Interviewer: The target is an anti-sigma factor antagonist from a Solirubrobacterales bacterium: MQSNFAVETHITGGVVRLALSGELDLVSTPALERAMDELTPEVELIIIDLRAVEFMDSTGLHGVLRAQQRAHDSSQRFALIRGGDQVQRLFELTGVAEGLTIVDSPGELVEAHGTSWRQAETET

The starting design is a 71-residue minibinder: MSVFEELEEMVRNLDPEDREDGEFVLHFDIEKKREEIDSMSREERERFLREFYELMQYLRRIRLRRRARNQ

Where do they meet?

Designer: The binder's second and third helices cover a site with hydrophobic patches at target L26, F55, L61, L65, L90, L93 and T94. Target S58 and H62 offer hydrogen bonds, and charged residues line the rim. All structures and outcomes here are computed, and none has been checked by experiment. Swaps are always in the binder, and each candidate is compared with the parent, the best design so far.

Interviewer: Should I expect F24A to leave binding intact, or change it?

Designer: Change it, much for the better, the prediction says. Binder F24 lies against target L90, L93 and T94, while alanine only grazes L93, which binder F28 now also reaches. The ring may have crowded the patch, keeping the helix from settling. This becomes the parent.

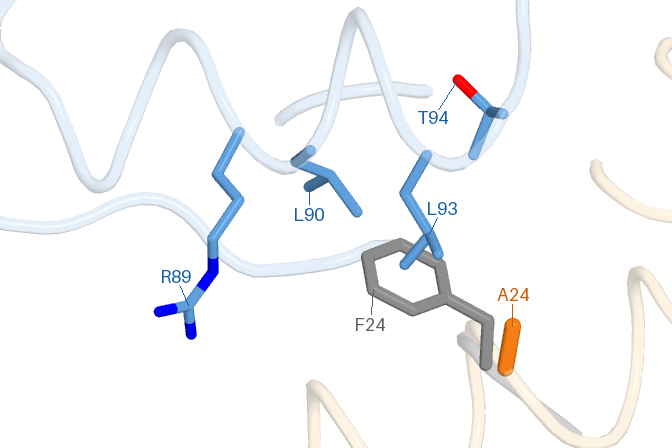
F24A beside target L90, L93 and T94, with the old side chain gray, the new one orange and target residues blue. Here and below, any dashes link polar atoms that lie close in one sampled model; the text goes by what most predictions agree on, which may be fewer bonds.

Interviewer: How does binding shift, if at all, with F28M+K32R+F48I+E51D?

Designer: Predicted binding falls sharply. In the parent, binder F28 covers target R89, L90 and L93, K32 meets target F55, F48 meets target L26 and T59, and E51 bonds to target H62 and R66. Losing two rings and shortening the acid could all hurt, but the candidate has no reliable placement to inspect.

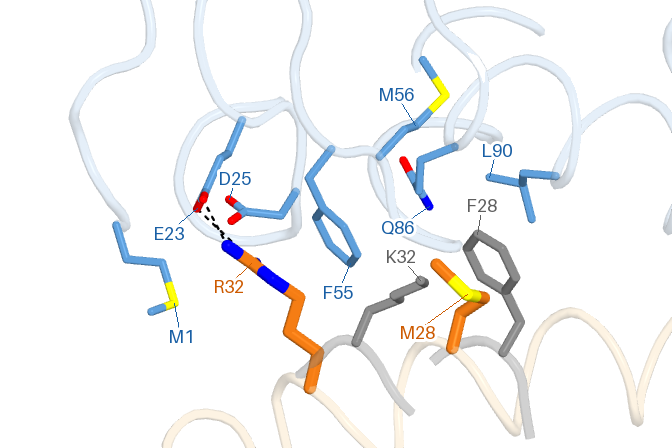
F28M and K32R with target F55, Q86 and L90.

Interviewer: What's the verdict on R47H+E51L+L55I+R69H?

Designer: Unfavorable, with far weaker binding predicted. The model cannot place it confidently. Leucine cannot make binder E51's polar bonds, and the other swaps disturb R47's hydrogen bond to the target L26 backbone, L55's fit against target S58, L61 and H62, and R69's salt bridge to target E98.

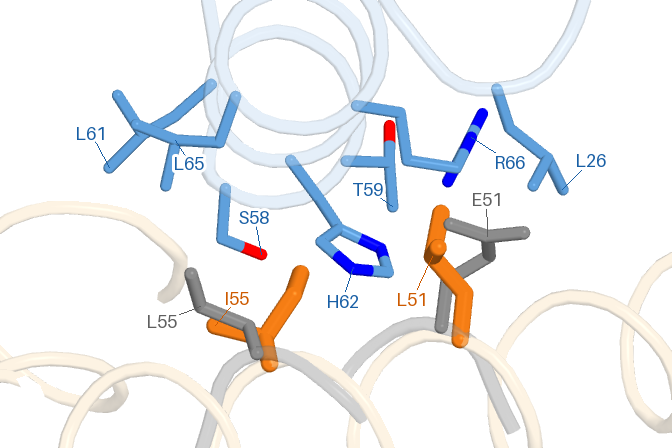
E51L and L55I, laid onto the parent's pose, with target S58, L61, H62 and R66.

Interviewer: Does E44L change binding?

Designer: Yes, for the better, as modelled. Binder E44, in the third helix, only brushes target L26 and V27, whereas leucine nestles against both. A nonpolar side chain probably suits that greasy loop better than a charge does. The swap is carried forward.

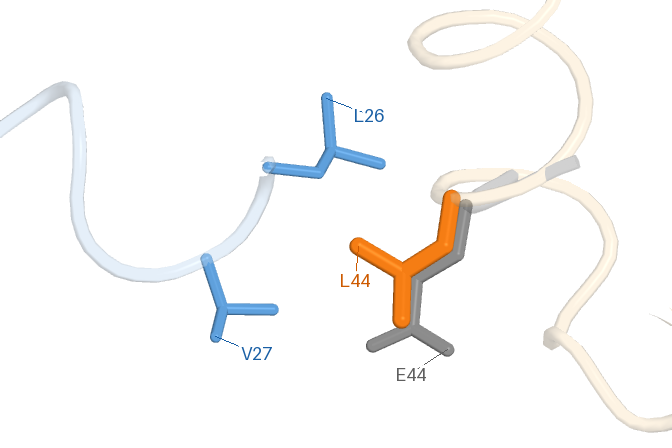
E44L beside target L26 and V27.

Interviewer: Which way does binding move with E31I+K33I+E54T?

Designer: Far downward in the prediction, which finds no dependable pose. The swaps remove salt bridges from binder E31 to target R89 and from binder K33 to target E23 and D25, and shorten binder E54 beside target H62. Their separate effects are unknown.

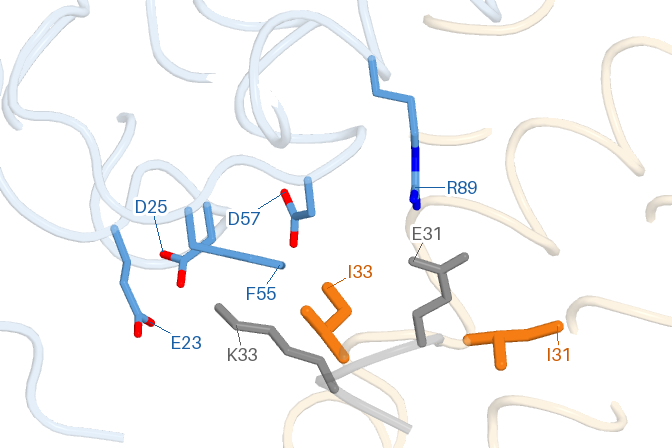
K33I and E31I, laid onto the parent's pose, with target E23, D25, F55 and R89.

Interviewer: And the verdict on E31D+F52G+L55V?

Designer: Strongly unfavorable for predicted binding, and the docking is uncertain. Aspartate shortens the binder's reach toward target R89, and valine offers less to target S58, L61 and H62. Binder F52 hardly meets the target, but glycine there might destabilize the third helix.

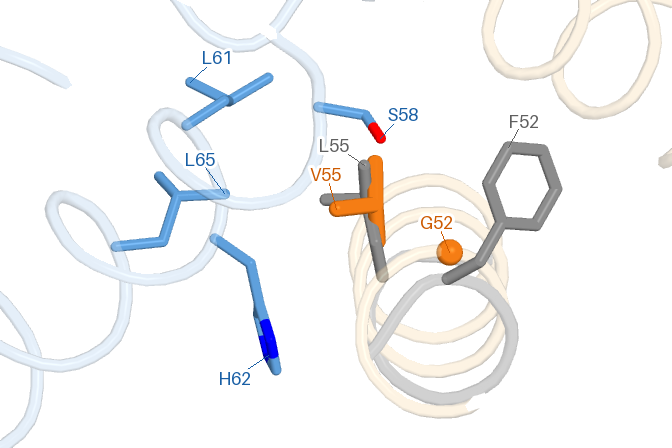
L55V and F52G, laid onto the parent's pose, with target S58, L61 and H62.

Interviewer: Should I expect a change from E36Y+L44E+R47M+E51T?

Designer: Expect much weaker binding. Binder Y36 leaves target M1 and only skims L26 and V27. Binder M47 loses the backbone hydrogen bond to target L26, and T51 loses the bonds to target H62 and R66. L44E also undoes the earlier gain, which probably explains part of the drop.

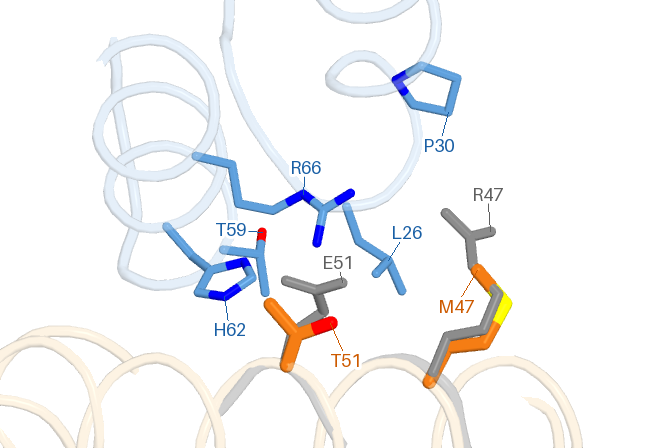
E51T and R47M with target L26, T59, H62 and R66.

Interviewer: How does binding shift with D29S+F48Y+L59D?

Designer: Steeply downward, by prediction, with no trustworthy pose. Binder D29 hydrogen-bonds to both the side chain and backbone of target S58, which serine may not manage. Binder F48 gains a hydroxyl near target L26, and a charge replaces binder L59 against target T94. Any could contribute.

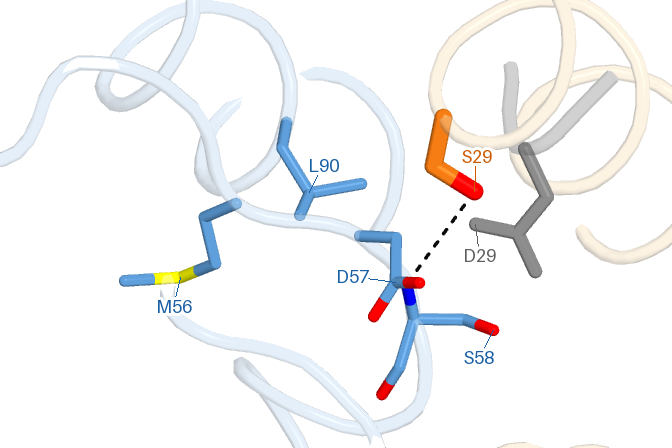
D29S with target M56, D57, S58 and L90.

Interviewer: What's the verdict on D29E alone?

Designer: Unfavorable, with a large predicted loss. Glutamate keeps both hydrogen bonds to target S58 and, like aspartate, sits near the negative target D57. Binder E31 loses its salt bridge to target R89. The contacts hardly explain so large a drop, though the extra carbon may push the helix out of position.

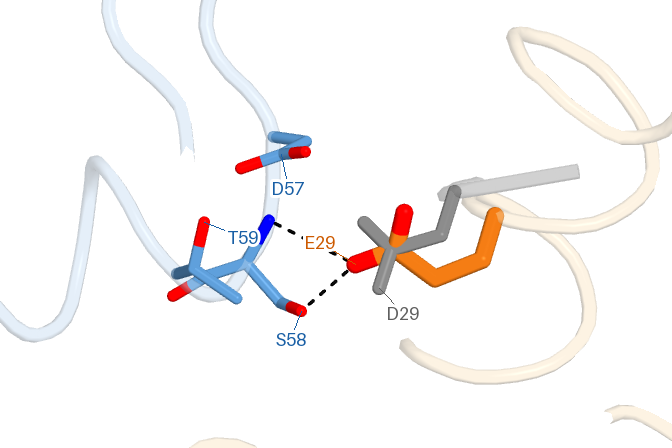
D29E beside target D57, S58 and T59.

Interviewer: Does E31D+E51M+Y58L+R66E leave binding intact?

Designer: No, computed binding is far worse. Binder D31 lets go of target R89, M51 trades its bonds to target H62 and R66 for nonpolar contact, and L58 loses a hydrogen bond to target Q68. Binder E66 now faces target E98, turning a salt bridge into likely repulsion. New contacts elsewhere apparently don't compensate.

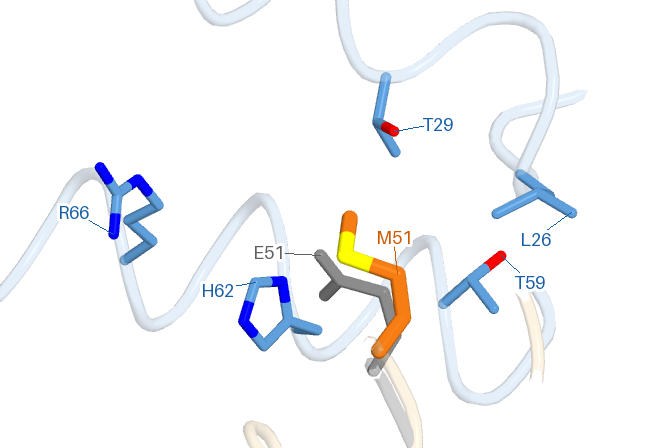
E51M with target L26, T59, H62 and R66.

Interviewer: Where does E31N+R47E+F48M+L59F take binding?

Designer: A long way down, according to the model, which leaves the pose unresolved. The swaps neutralize the binder's partner for target R89, reverse a charge beside target L26, remove the ring over target L26 and T59, and add bulk at target T94. No single cause stands out.

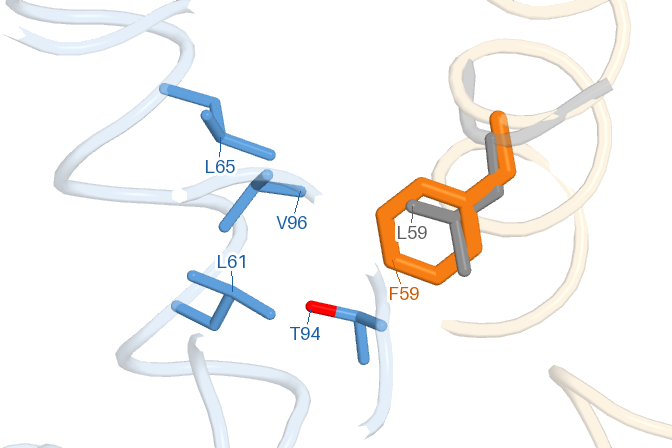
L59F with target L61, L65, T94 and V96.

Interviewer: What's the verdict on Y58L by itself?

Designer: Unfavorable, with weaker binding predicted. Leucine still touches target L65 but cannot make tyrosine's hydrogen bond to target Q68, and binder E31's salt bridge disappears too. I infer that this position benefits from a long side chain with a polar tip.

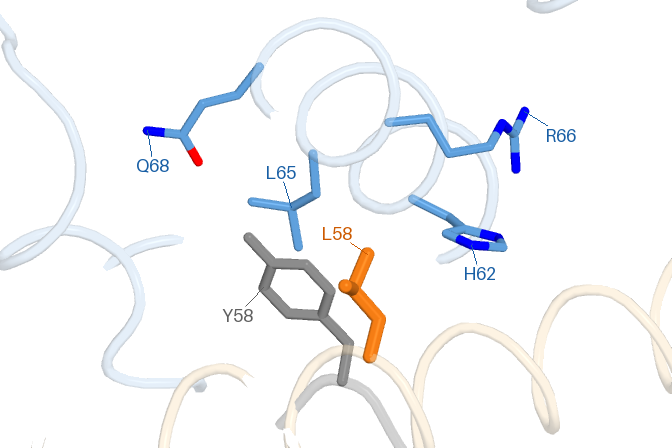
Y58L with target H62, L65, R66 and Q68.

Interviewer: Should L59F on its own change anything?

Designer: It should weaken binding, the model suggests. Phenylalanine keeps leucine's contact with target T94 and adds V96, while binder V25 comes against target S58. More contact need not mean a better fit, and the ring may be too bulky here.

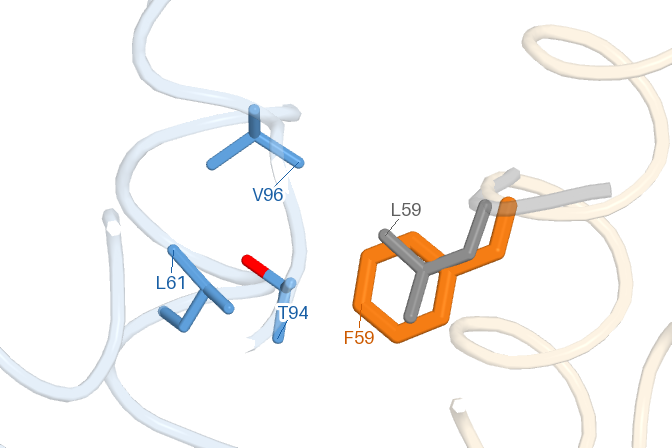
L59F beside target L61, T94 and V96.

Interviewer: Does binding shift with K32T?

Designer: Not appreciably, in the prediction. Threonine rests on target F55, as lysine does, and adds a hydrogen bond to target Q86. That bond may merely replace one to water. The parent keeps its lysine.

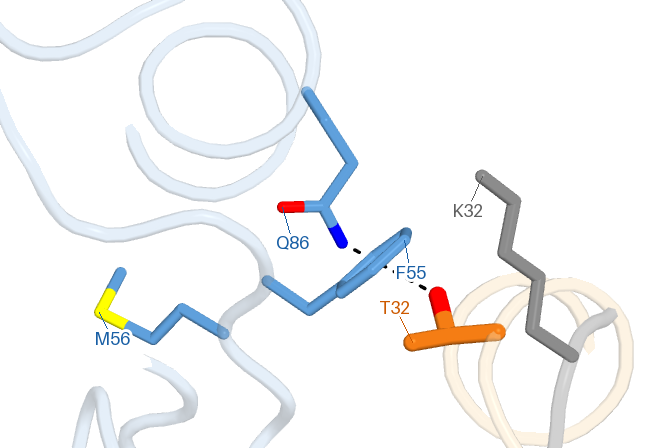
K32T with target F55, M56 and Q86.

Interviewer: What's the verdict on D21T+E36R+S39R?

Designer: Favorable, with stronger binding predicted. Binder R36 forms a salt bridge with target E23, where glutamate only touched target M1. Binder T21 begins to graze target L93 and T94, and position 39 stays out of contact. Matching the acidic rim is a plausible reason, but no swap is isolated. All three enter the parent.

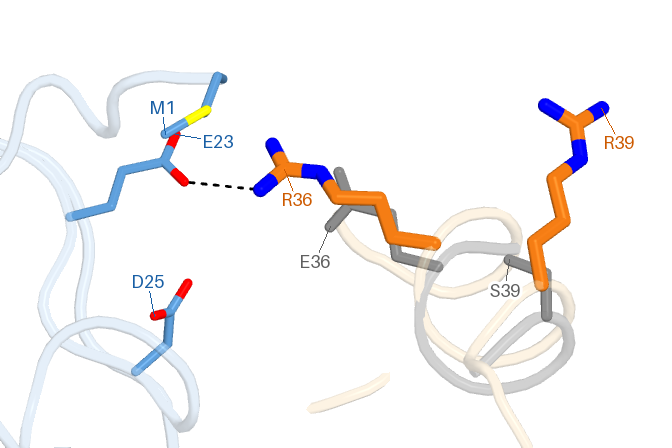
E36R and S39R with target M1, E23 and D25.

Interviewer: Should I expect R36K+R47Y+E54Q+L59Y to alter binding?

Designer: Yes, greatly for the worse, as computed. Binder K36 keeps the bridge to target E23, and Q54 and Y59 keep their partners, target H62 and T94. However, binder Y47 loses the backbone bond to target L26, and binder L55 slips off target H62. A ring at 59 is suspect, given L59F.

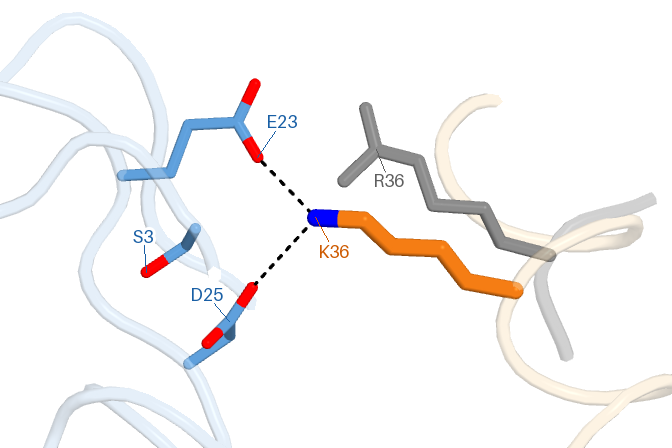
R36K with target S3, E23 and D25.

Interviewer: How does binding respond to V25R?

Designer: It plunges in the prediction, and no convincing pose remains. Binder V25 only lightly touches target S58 and T94, but it faces the interface. Arginine probably finds neither room nor enough water for its charge there.

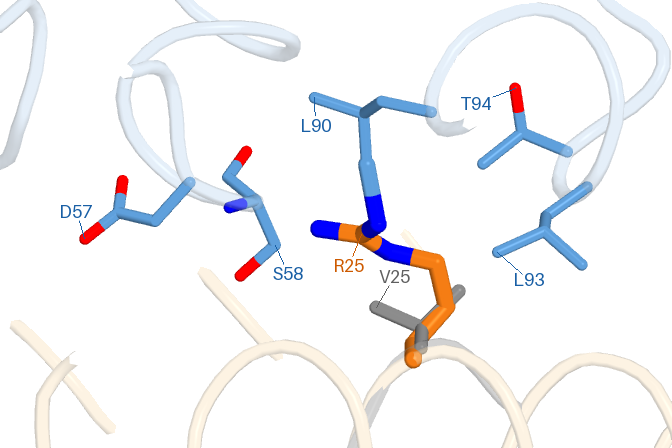
V25R with target D57, S58, L90, L93 and T94.

Interviewer: What's the verdict on E6R+K32N+K33A+Y58R?

Designer: Favorable, since modelled binding strengthens. Binder R58 keeps contact with target L65 and adds a hydrogen bond to target H62, consistent with a polar tip helping. Binder A33 gives up the bridge to target D25 but stays on F55, which binder R36 now also reaches. Binder N32 makes only light contact, and R6 nothing steady. The credit belongs to the group, which becomes the parent.

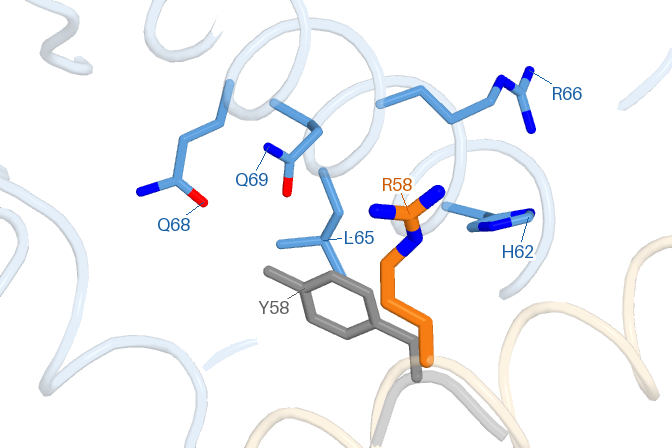
Y58R with target H62, L65, R66 and Q69.

Interviewer: Does F28P+N32A+R39Q+R47M leave binding as it is?

Designer: No, it is predicted to be much weaker. Binder F28 spans target Q86, R89, L90 and L93, while proline holds none of them and may kink the helix. That is the likeliest cause, though it isn't isolated. Binder A32 and M47 touch target F55 and L26 respectively, and Q39 just brushes target M1.

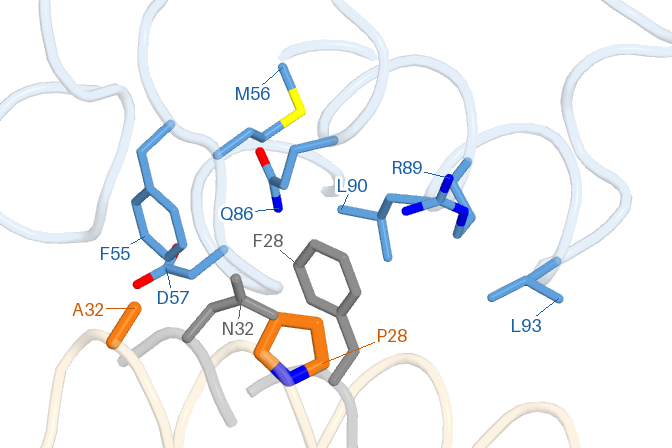
F28P and N32A with target F55, Q86, R89, L90 and L93.

Interviewer: Which design comes out best overall?

Designer: The one carrying E6R+D21T+F24A+K32N+K33A+E36R+S39R+E44L+Y58R. It is predicted to bind far better than the start, with a confidently modelled interface.

Its sequence is: MSVFERLEEMVRNLDPEDRETGEAVLHFDIENARERIDRMSRELRERFLREFYELMQRLRRIRLRRRARNQ

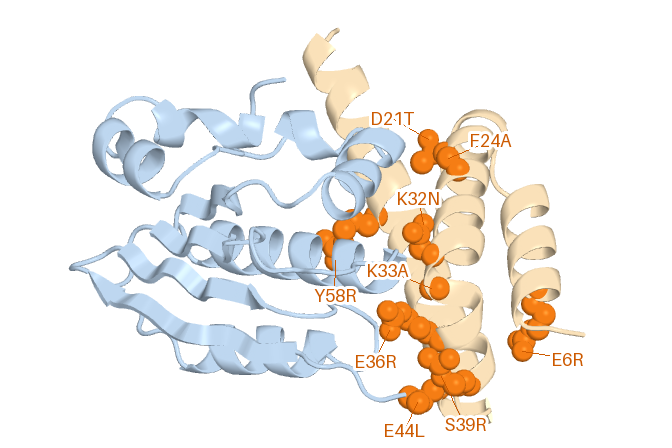
The final complex, with the target pale blue, the binder pale orange and side chains that differ from the start as orange spheres.

Interviewer: So what does this target want from a binder?

Designer: The predictions favor a close fit without crowding. Single swaps support a small residue at binder 24, aspartate at 29 against target S58, leucine at 44 against target L26 and V27, and leucine over phenylalanine at 59. Binder 58 seems to suit a long, polar-tipped side chain lying across target L65.

Contacts and grouped swaps suggest, less firmly, keeping binder F28 over target L90 and L93, F48 against target T59, and L55 against target L61. They also favor complementary charges, with binder R36 facing target E23, binder E51 reaching target H62 and R66, and binder R66 facing target E98.

The predictions argue against a large charged residue at binder 25, rings at 24 or 59, a longer acid at 29 and leucine at 58. Proline or glycine within the contact helices and an acid facing target E98 also look risky.